# Antibody Fv design review: the interface with Silvimonas HPr

The starting design is an antibody Fv modelled against the phosphocarrier protein HPr from Silvimonas. All structures and effects on binding described here come from computation, not from experiment.

Target sequence: MHSETFVFTDEAGLHTRPAASLVQLARTLKAEILLQRAGKSAPATNLIKLMGLGIVQGDEVTILAEGEDAADAVRQVRELFGVTHG

Starting design: VH: QVQLVQSGAEVVKPGASVKVSCKASGYDDDDYVDHWVRQAPGQGLEWIGSIRPHNGNTNYAQKFQGRATLTVDTSISTAYMELSRLRSDDTAVYYCTRRNIDDDDGIIVWGKGTTVTVSS VL: DIVMTQTPLSLSVTPGQPASISCKSSQSLQLGLELTRLSWYLQKPGQSPQSLIYKVSDRESGVPDRFSGSGSGTDFTLKISRVEAEDVGVYYCGQSRMMRLTFGSGTKVEIK

Structure prediction before any mutation:
């Protein structure tokens, strides 16, 4: 298991377009990937549940991945959202 | 609700292979994991391996690595478990199961099992 | 691999009495803050296993409320508040982390 918490920076939040990009990425990865916010979780492969998290700019968001490639999966999701390593 | 329909009982000789099928019927999601579990007579549940068809990811218990092969034919919604170099202690009921990745849940559907008997 | 240790191996229960089954994992089953991948299964005589409880305490549809799950981290419990004849069978705990699935050895529940 590997996890990383970051502040979501996209002014429009996690709307349909970036959520769909995450779904596409997650389906190519071997790890199971969850996005977590404010005590709620959504699988990265489920667009409706991702949108249901209600992520907006400034929210703390946790990426959680489980699998042999978990660290690489977290890195790729972080890069998808343009978040610098920190 | 998905139902899992397994192939019929098999009687095979030691050293042979067996291939058990598991057909999913009903509505199905895009992303899931199928697990294969066996139960020898009078024994508990033993995990064999898993397959996630949408990305080809497979996992095997170490005991079955190199002997078990999991595949899926998505065009007919059917999963397969092949076990090679059979021994008498492979006699068991073999179950397929399905977990929907989207739901964060554990096992949600069990097949009824396929009896495989290894007999000389 | 995560090892699941289940106790007791068998229970003989008078109808209407409670039963309690313990399950311990060799590693935490918690994923992040909200998700713990611990399930309970019941195998009735002559049947395939059926899912009973998931996420420690969430009952599957149709499961009576006399079944309750509890616990966290590595220690989990299934309780049956009043055992009925239909509850006879073998109960298994199982974990589903890392797309792997391991089970406890089972607890046989019988009516005496």
């Amino acid at each position: 298991m590997h996890s990383e918490t970051f502040v979501f920076t996209d002014e429009a939040g996690l709307h349909t377009r970036p959520a769909a990009s995450l779904v596409q990425l997650a389906r190519t990865l071997k790890a199971e990937i969850l996005l977590q916010r404010a005590g709620k979780s959504a699988p990265a492969t489920n667009l409706i549940k991702l949108m249901g998290l209600g992520i907006v700019q400034g929210d703390e968001v946790t990426i959680l991945a489980e699998g042999e490639d978990a660290a690489d999966a977290v890195r790729q999701v972080r890069e998808l959202f343009g978040v610098t390593h920190g | 609700q998905v139902q899992l329909v397994q192939s019929g009982a098999e009687v095979v000789k030691p050293g042979a292979s067996v291939k058990v099928s598991c057909k999913a019927s009903g509505y199905d999601d895009d992303d899931y994991v199928d697990h294969w579990v066996r139960q020898a007579p009078g024994q508990g549940l033993e995990w064999i391996g898993s397959i996630r068809p949408h990305n080809g990811n497979t996992n095997y218990a170490q005991k079955f690595q190199g002997r078990a092969t999991l595949t899926v034919d998505t065009s007919i919604s059917t999963a397969y478990m092949e076990l090679s170099r059979l021994r008498s202690d492979d006699t068991a009921v073999y179950y397929c199961t399905r977990r929907n990745i989207d739901d964060d849940d554990g096992i949600i559907v069990w097949g009824k099992g396929t009896t495989v008997t290894v007999s000389s | 691999d995560i090892v699941m240790t289940q106790t007791p191996l068998s229970l003989s229960v008078t109808p209407g009495q409670p039963a309690s089954i313990s399950c311990k994992s060799s590693q935490s089953l918690q994923l992040g803050l909200e998700l713990t991948r611990l399930s309970w299964y019941l195998q009735k005589p002559g049947q395939s296993p059926q899912s009973l409880i998931y996420k420690v305490s969430d009952r599957e549809s149709g499961v009576p409320d006399r079944f309750s799950g509890s616990g966290s981290g590595t220690d989990f419990t299934l309780k049956i508040s009043r055992v009925e004849a239909e509850d006879v069978g073998v109960y298994y705990c199982g974990q589903s982390r890392m797309m792997r699935l391991t089970f406890g050895s089972g607890t046989k529940v019988e009516i005496k």

Binder residues carry H: or L: for the heavy or light chain, and target residues have no prefix. Numbering is sequential along each chain, not by an antibody scheme.

The Fv sits across HPr's strands and neighbouring loops. H:R99 and L:R37 form salt bridges with E32, and L:R97 forms one with E66. CDR-H2 hydrogen-bonds to the backbone of L29 and K30, the acidic CDR-H3 reaches P43, T45, N46 and K49, and CDR-L1 rests against G39 and L64.

## L:M98I + L:M99K

In CDR-L3, L:M98 lies against E66 and G67 and bonds to E66 through its backbone, while L:M99 rests on E32. Replacing both is predicted to weaken binding, so the starting design remains the baseline. The candidate has no reliable pose. Branching at one position or charge at the other may disturb the loop's fit.

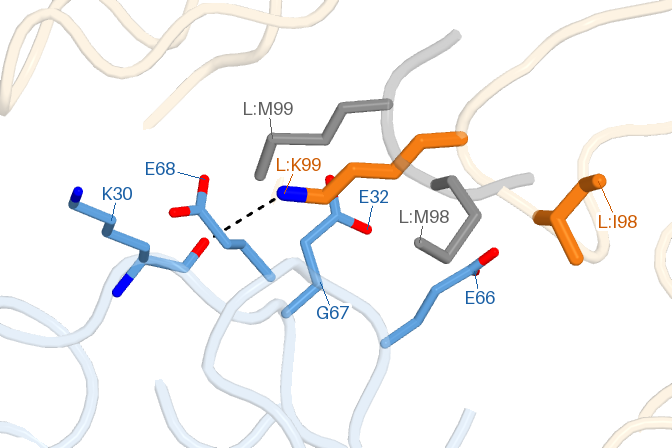
L:M98I + L:M99K near E32, E66 and G67, with old side chains gray, new ones orange and target residues blue. These views use one predicted model apiece and draw its polar contacts as dashes; the text counts only contacts that most of the models share.

## H:I101L + L:M98Q

H:I101 in CDR-H3 touches E32, and L:M98 meets E66 and G67. Predicted binding is stronger, and this candidate becomes the baseline. H:L101 keeps the E32 contact and adds a backbone hydrogen bond to T45, whereas L:Q98 only grazes E66. H:D31 gains contact with R27, although the H:N57 bond to K30 and the L:L31 contact with L64 disappear. A better-seated CDR-H3 may outweigh those losses, but neither mutation is tested alone.

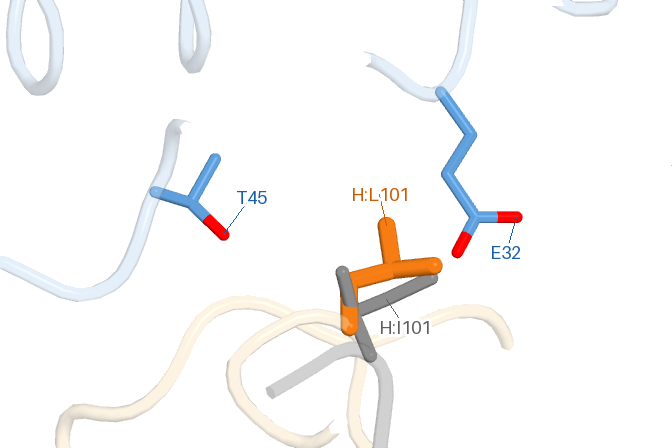
H:I101L beside E32 and T45.

## H:L101S + L:R97F

H:L101 contacts E32 and T45, and L:R97 in CDR-L3 pairs with E66. This combination is predicted to weaken binding greatly and is dropped. No dependable pose emerges, but phenylalanine cannot form the salt bridge, and serine offers much less packing surface than leucine.

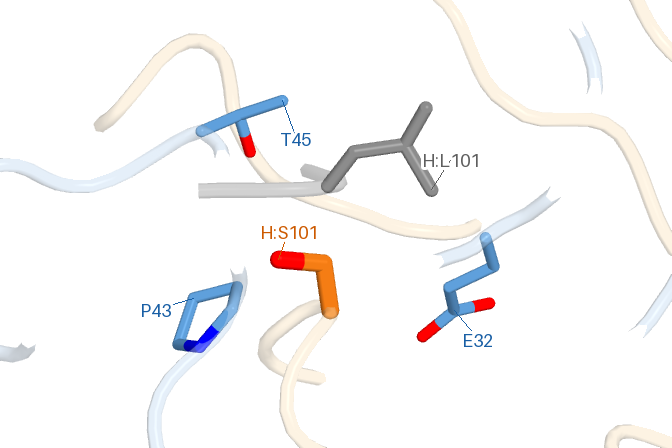
H:L101S with E32, P43 and T45.

## H:D31H + H:D102L

Both aspartates face the helix residue R27: H:D31 in CDR-H1 leans on it, and H:D102 in CDR-H3 forms a salt bridge while also bonding to T45 and N46. Predicted binding is much weaker, and the baseline stands. The new contacts are uncertain. Removing both negative charges near one arginine is a plausible cause.

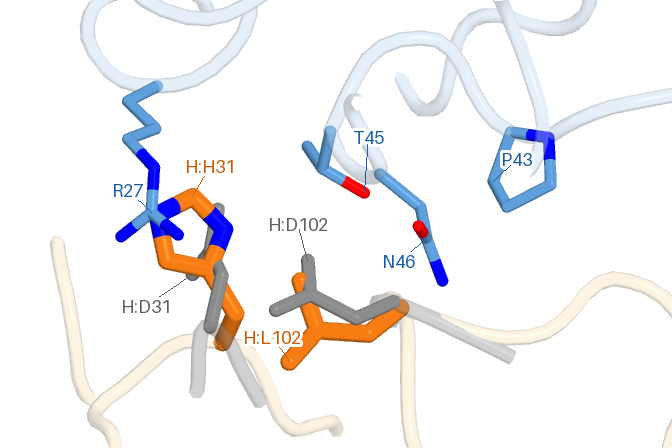
H:D31H + H:D102L near R27, T45 and N46.

## H:D31T + H:N55D

H:D31 touches R27, and H:N55 in CDR-H2 hydrogen-bonds to the backbone of R27 and L29. The pair is set aside, with far weaker predicted binding and no trustworthy placement. Aspartate lacks asparagine's side-chain hydrogen-bond donor and may sit poorly beside backbone carbonyls, though the threonine could also contribute.

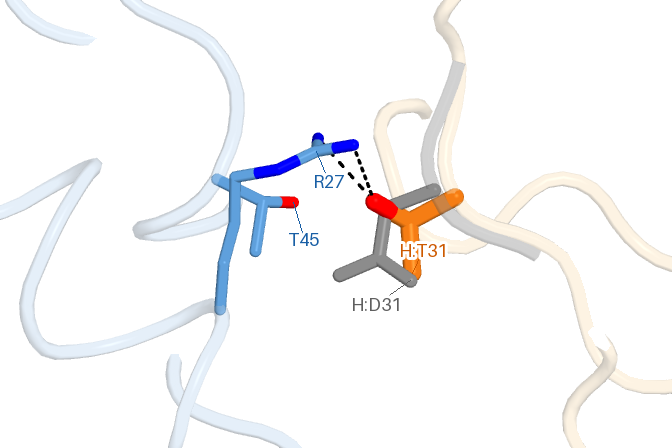
H:D31T near R27 and T45.

## H:D30G + L:L33E

H:D30 in CDR-H1 has no lasting target contact. L:L33 in CDR-L1 touches G39 and bonds to Q36 through its backbone. Together the mutations are predicted to strengthen binding greatly, and both are carried forward.

The contacts do not explain the gain. H:G30 stays off the target, L:E33 merely brushes Q36 and G39, and some heavy-chain packing against R27 and T45 is lost. Glycine might relieve strain or charge crowding in an aspartate-rich loop.

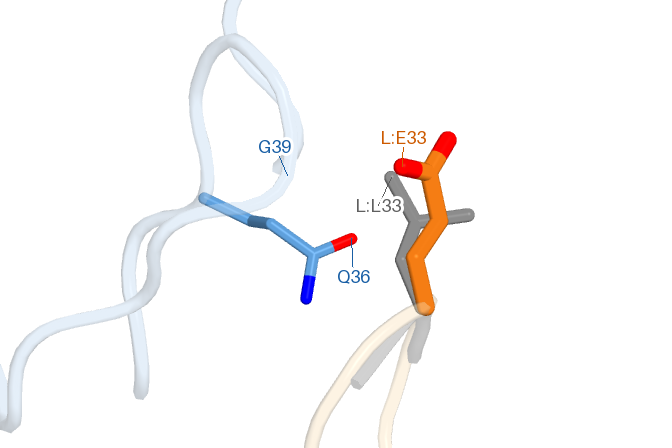
L:L33E beside Q36 and G39.

## L:L31A + L:R37W

In CDR-L1, L:L31 lies against the target's L34, and L:R37 pairs with E32. Predicted binding is far weaker, so neither mutation stays. L:A31 makes a backbone bond to Q36, L:W37 covers E32 and L34, and CDR-L3 gains some packing. These additions apparently cannot replace a salt bridge and a hydrophobic contact between leucines.

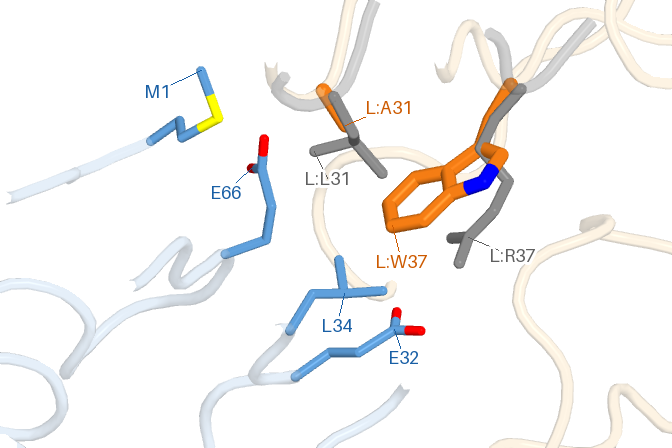
L:L31A + L:R37W with M1, E32, L34 and E66.

## H:P53N + L:E34D

H:P53 in CDR-H2 makes no persistent contact, while L:E34 in CDR-L1 rests on G39. The candidate is predicted to weaken binding and is not kept. Yet L:D34 hydrogen-bonds to Q36 and S41 and lies against G39 and K40. Losing proline's restraint on CDR-H2 may cost more than these contacts return.

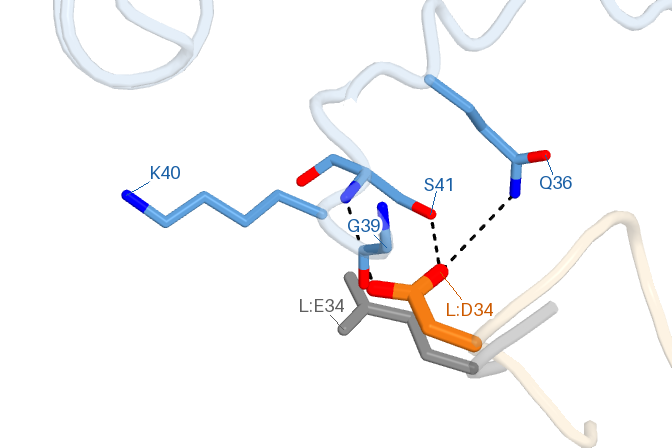
L:E34D among Q36, G39, K40 and S41.

## H:V33A + L:E60F

Neither H:V33 in CDR-H1 nor L:E60 in CDR-L2 steadily touches HPr. With both replaced, predicted binding is much weaker, and the baseline is retained. The new residues also stay clear, but H:L101 loses E32 and H:D104 loses S41 and P43. This suggests an indirect effect, perhaps because the valine supports CDR-H3.

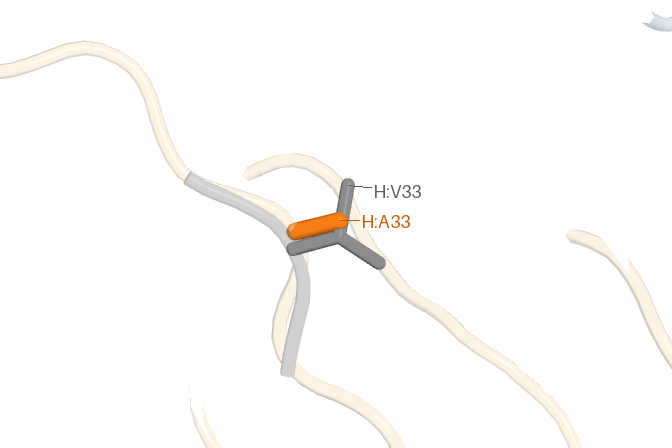
H:V33A, with no target residue close enough to draw.

## H:R52Y + L:L31I

H:R52 in CDR-H2 hydrogen-bonds to the backbone of A26 and L29, where a helix ends, and L:L31 contacts L34. The mutations are predicted to weaken binding sharply and are discarded. H:Y52 engages K30 instead, and L:I31 meets M1. Neighbouring CDR-H2 residues find new backbone partners, while H:N55 loses L29 and H:D104 loses S41 and P43. The Fv may shift at the expense of CDR-H3.

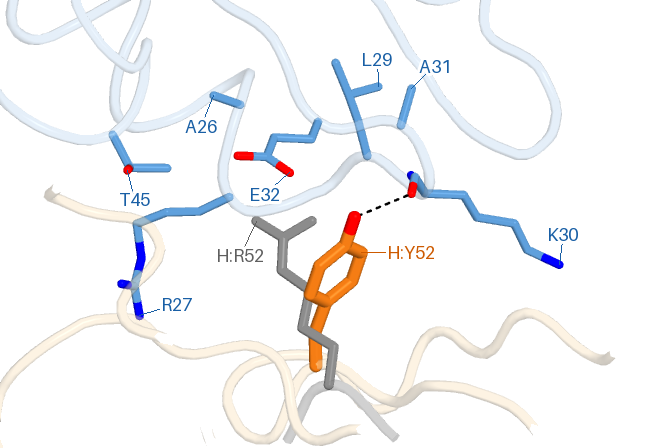
H:R52Y near A26, R27, L29 and K30.

## L:S96T

L:S96 in CDR-L3 sits next to L:R97 and has no stable target contact. This single mutation is predicted to strengthen binding and joins the baseline. Threonine does not engage HPr either, but L:E34 gains packing against Q36. The added methyl group may help position the light-chain loops from within.

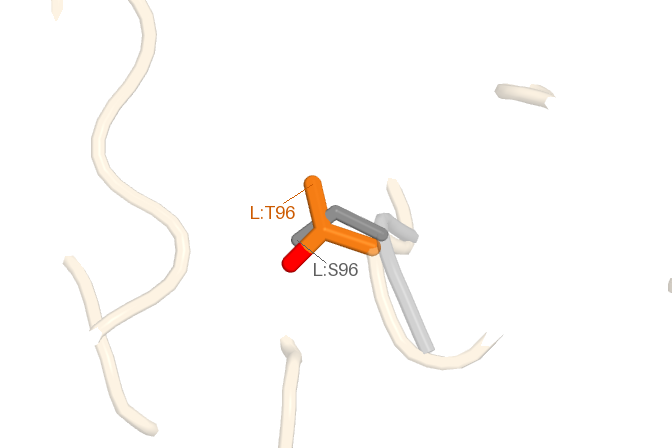
L:S96T, with no target residue near enough to show.

## H:D104G + L:L31E + L:G32R + L:E34N

H:D104 in CDR-H3 bonds to S41 and rests on P43. In CDR-L1, L:L31 contacts L34 and Q36, L:G32 skims M1, Q36 and L64, and L:E34 engages Q36 and G39. Predicted binding is far weaker, and all four mutations are left behind. The pose is unresolved. Charges beside the nonpolar L34 and L64, crowding by arginine and loss of the H:D104 side chain are all possible causes.

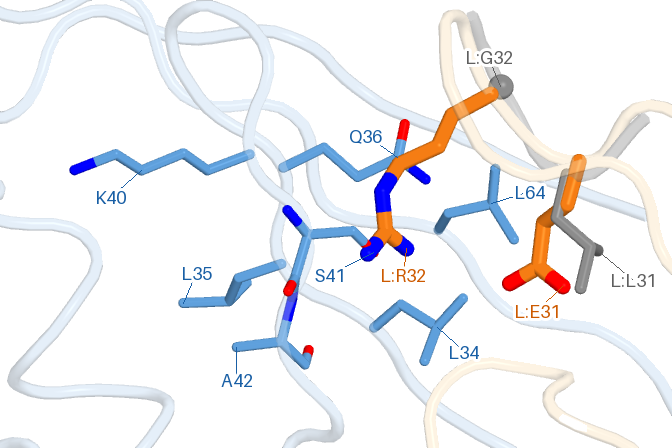
L:L31E + L:G32R laid onto the earlier design's pose, near L34, Q36, S41 and L64.

## H:H54S + H:N55L + L:G32A + L:E34D

In CDR-H2, H:H54 touches R27 and H:N55 bonds to the L29 backbone. L:G32 lightly meets M1, Q36 and L64, and L:E34 contacts Q36 and G39. Predicted binding is stronger, making this the new baseline.

H:S54 leaves the target, while H:L55 lies against T28 and K30. L:A32 makes only glancing contacts. L:D34 fits along G39, K40 and S41, bonding to the serine's backbone and side chain. Elsewhere, H:R52 trades A26 for K30, H:D104 takes over the K49 salt bridge from H:D103, and L:E33 gains a bond to Q36 as L:L31 loses one. The shorter acid seems to suit S41, but it also appears in the unfavourable pairing with H:P53N, so credit belongs to the set.

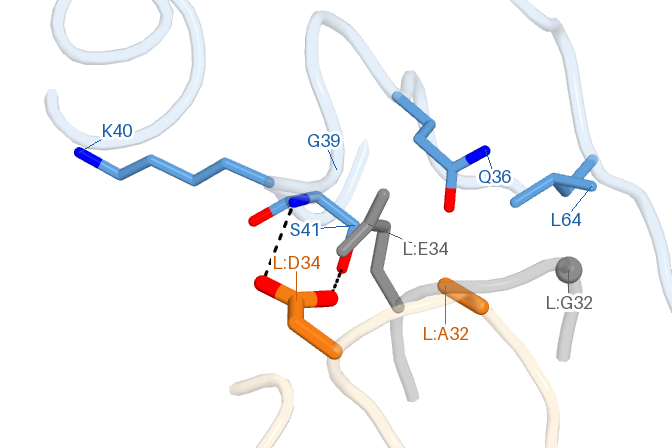
L:G32A + L:E34D with Q36, G39, K40, S41 and L64.

## L:R97G

L:R97 forms the salt bridge to the strand residue E66. Removing its side chain is predicted to weaken binding, so arginine stays. Glycine scarcely reaches E66, and L:E33 loses a bond to Q36. L:Q98 picks up packing and a backbone bond with E66, which apparently do not make up for the charge pair.

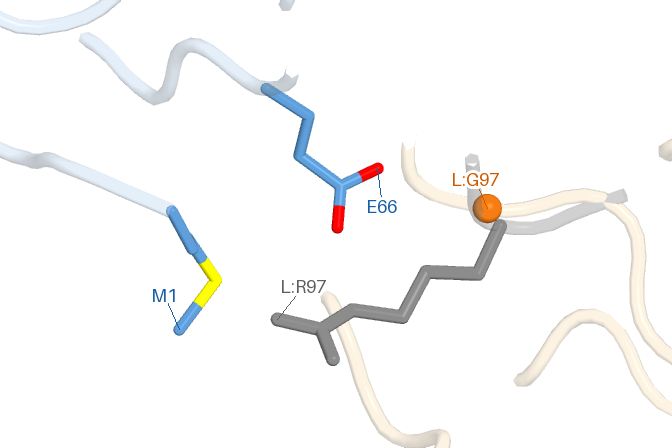
L:R97G near M1 and E66.

## H:D102Y + L:L31F

H:D102 pairs with R27 and bonds to T45 and N46, while L:L31 touches M1, L34 and E66. Predicted binding is essentially unchanged, and the baseline is kept. H:Y102 gives up the salt bridge but rests on T45 and retains the backbone bond to N46. L:F31 extends its contacts to E32, and H:D103 regains K49. Gains and losses may cancel, and the aspartate is evidently replaceable in this setting.

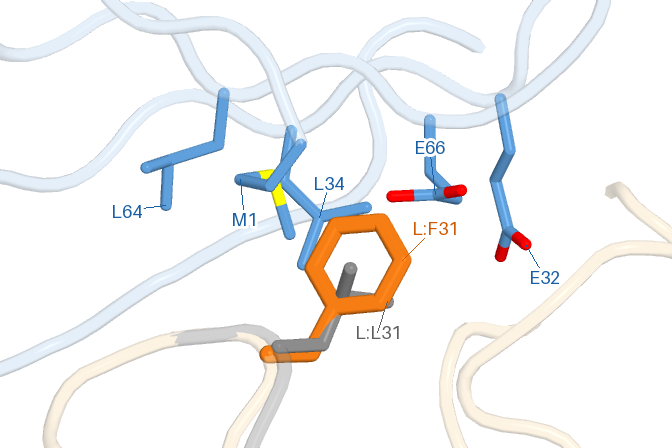
L:L31F among M1, E32, L34, L64 and E66.

## H:D31S + H:S54T + L:L35M + L:R97L

H:D31 grazes R27 and T45, H:S54 has no regular contact, and L:L35 in CDR-L1 brushes L34 and S41. L:R97 pairs with E66. The four mutations are predicted to weaken binding and are not adopted. None of the new residues makes more than a faint contact. The lost salt bridge is the likeliest cause, in line with L:R97G.

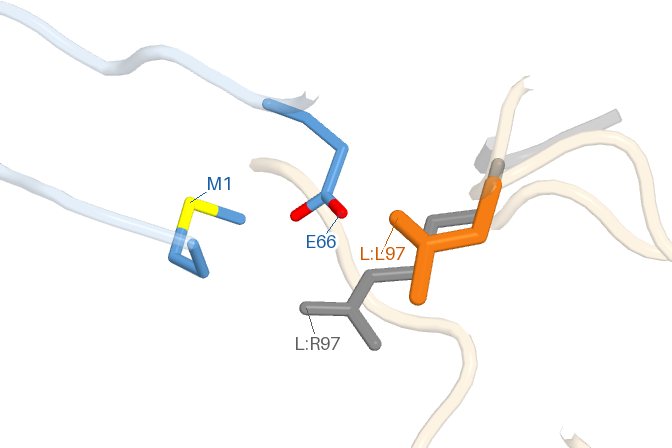
L:R97L beside M1 and E66.

## H:I107L

H:I107 lies late in CDR-H3, without sustained target contact. Predicted binding stays about the same, and the baseline keeps isoleucine. Leucine also stays off HPr, so the position seems to tolerate this similar side chain.

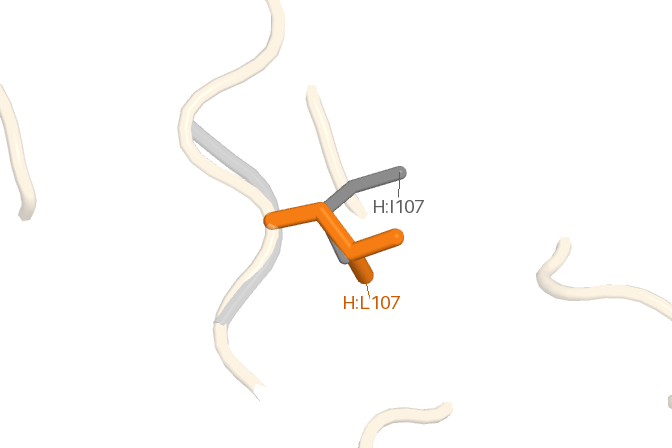
H:I107L, with no target residue within drawing range.

## H:D31L + L:D34T

H:D31 lightly touches R27 and T45, while L:D34 runs along G39 and K40 and bonds to S41. Predicted binding is weaker, and the baseline holds. H:L31 settles against R27 and T45, but L:T34 retains only a bond to the G39 backbone. L:E33 loses Q36 as its neighbours move in. Loss of the S41 and Q36 network probably outweighs the added packing.

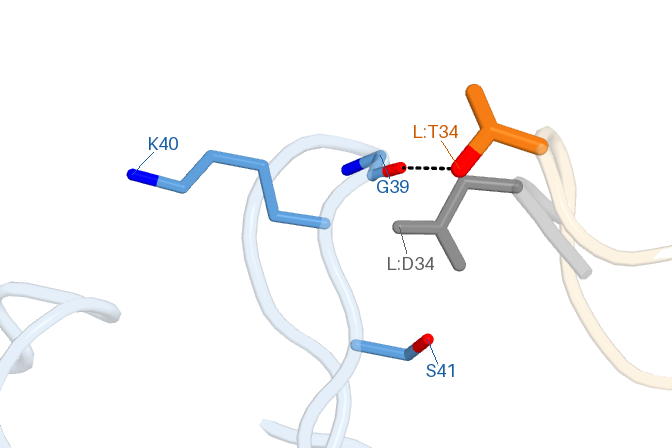
L:D34T beside G39, K40 and S41.

## The final design

The best design is the baseline established by H:H54S + H:N55L + L:G32A + L:E34D. It also carries H:D30G, H:I101L, L:L33E, L:S96T and L:M98Q. Its predicted binding is far stronger than that of the starting design, and its interface is modelled with confidence.

Final design: VH: QVQLVQSGAEVVKPGASVKVSCKASGYDDGDYVDHWVRQAPGQGLEWIGSIRPSLGNTNYAQKFQGRATLTVDTSISTAYMELSRLRSDDTAVYYCTRRNLDDDDGIIVWGKGTTVTVSS VL: DIVMTQTPLSLSVTPGQPASISCKSSQSLQLAEDLTRLSWYLQKPGQSPQSLIYKVSDRESGVPDRFSGSGSGTDFTLKISRVEAEDVGVYYCGQTRQMRLTFGSGTKVEIK

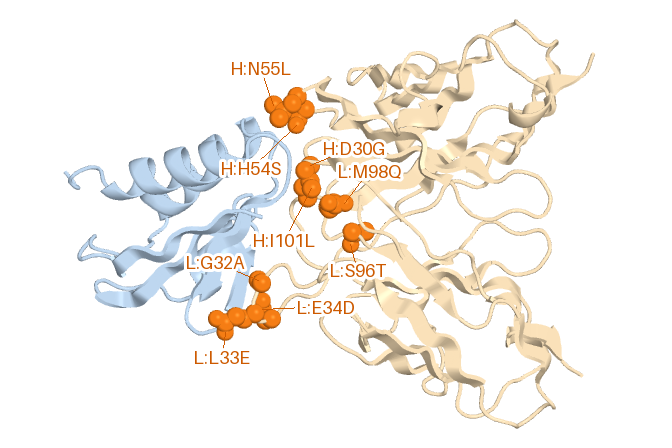
The final complex, with HPr pale blue, the binder pale orange and side chains that differ from the start as orange spheres.

## What this target wants from a binder

The predictions favor arginines facing HPr's acidic strand residues: H:R99 and L:R37 at E32, and L:R97 at E66. The evidence is clearest for L:R97, the only one mutated alone; H:R99 is untested.

In CDR-L1, they favor leucine at L:31 over M1 and L34, with phenylalanine tolerated in one combination. A small residue at L:32, glutamate at L:33 facing Q36 and aspartate at L:34 facing S41 complete the preferred loop.

On the heavy chain, the favored arrangement has H:R52 donating hydrogen bonds to the L29 and K30 backbone, H:L55 against T28 and K30, and the H:L101 backbone bonded to T45. CDR-H3 aspartates meet R27 and K49, although tyrosine at H:102 is tolerated alongside L:L31F. Away from the contacts, threonine is preferred at L:96, as is glycine at H:30 together with L:L33E.

The predictions argue against trading interface arginines for uncharged residues, or placing charges at L:31 and L:32. They also suggest caution at H:D31, H:V33 and H:P53, whose replacements appear only in combinations with weaker predicted binding. Extra contacts alone are a poor guide, since several candidates gain them while predicted binding falls.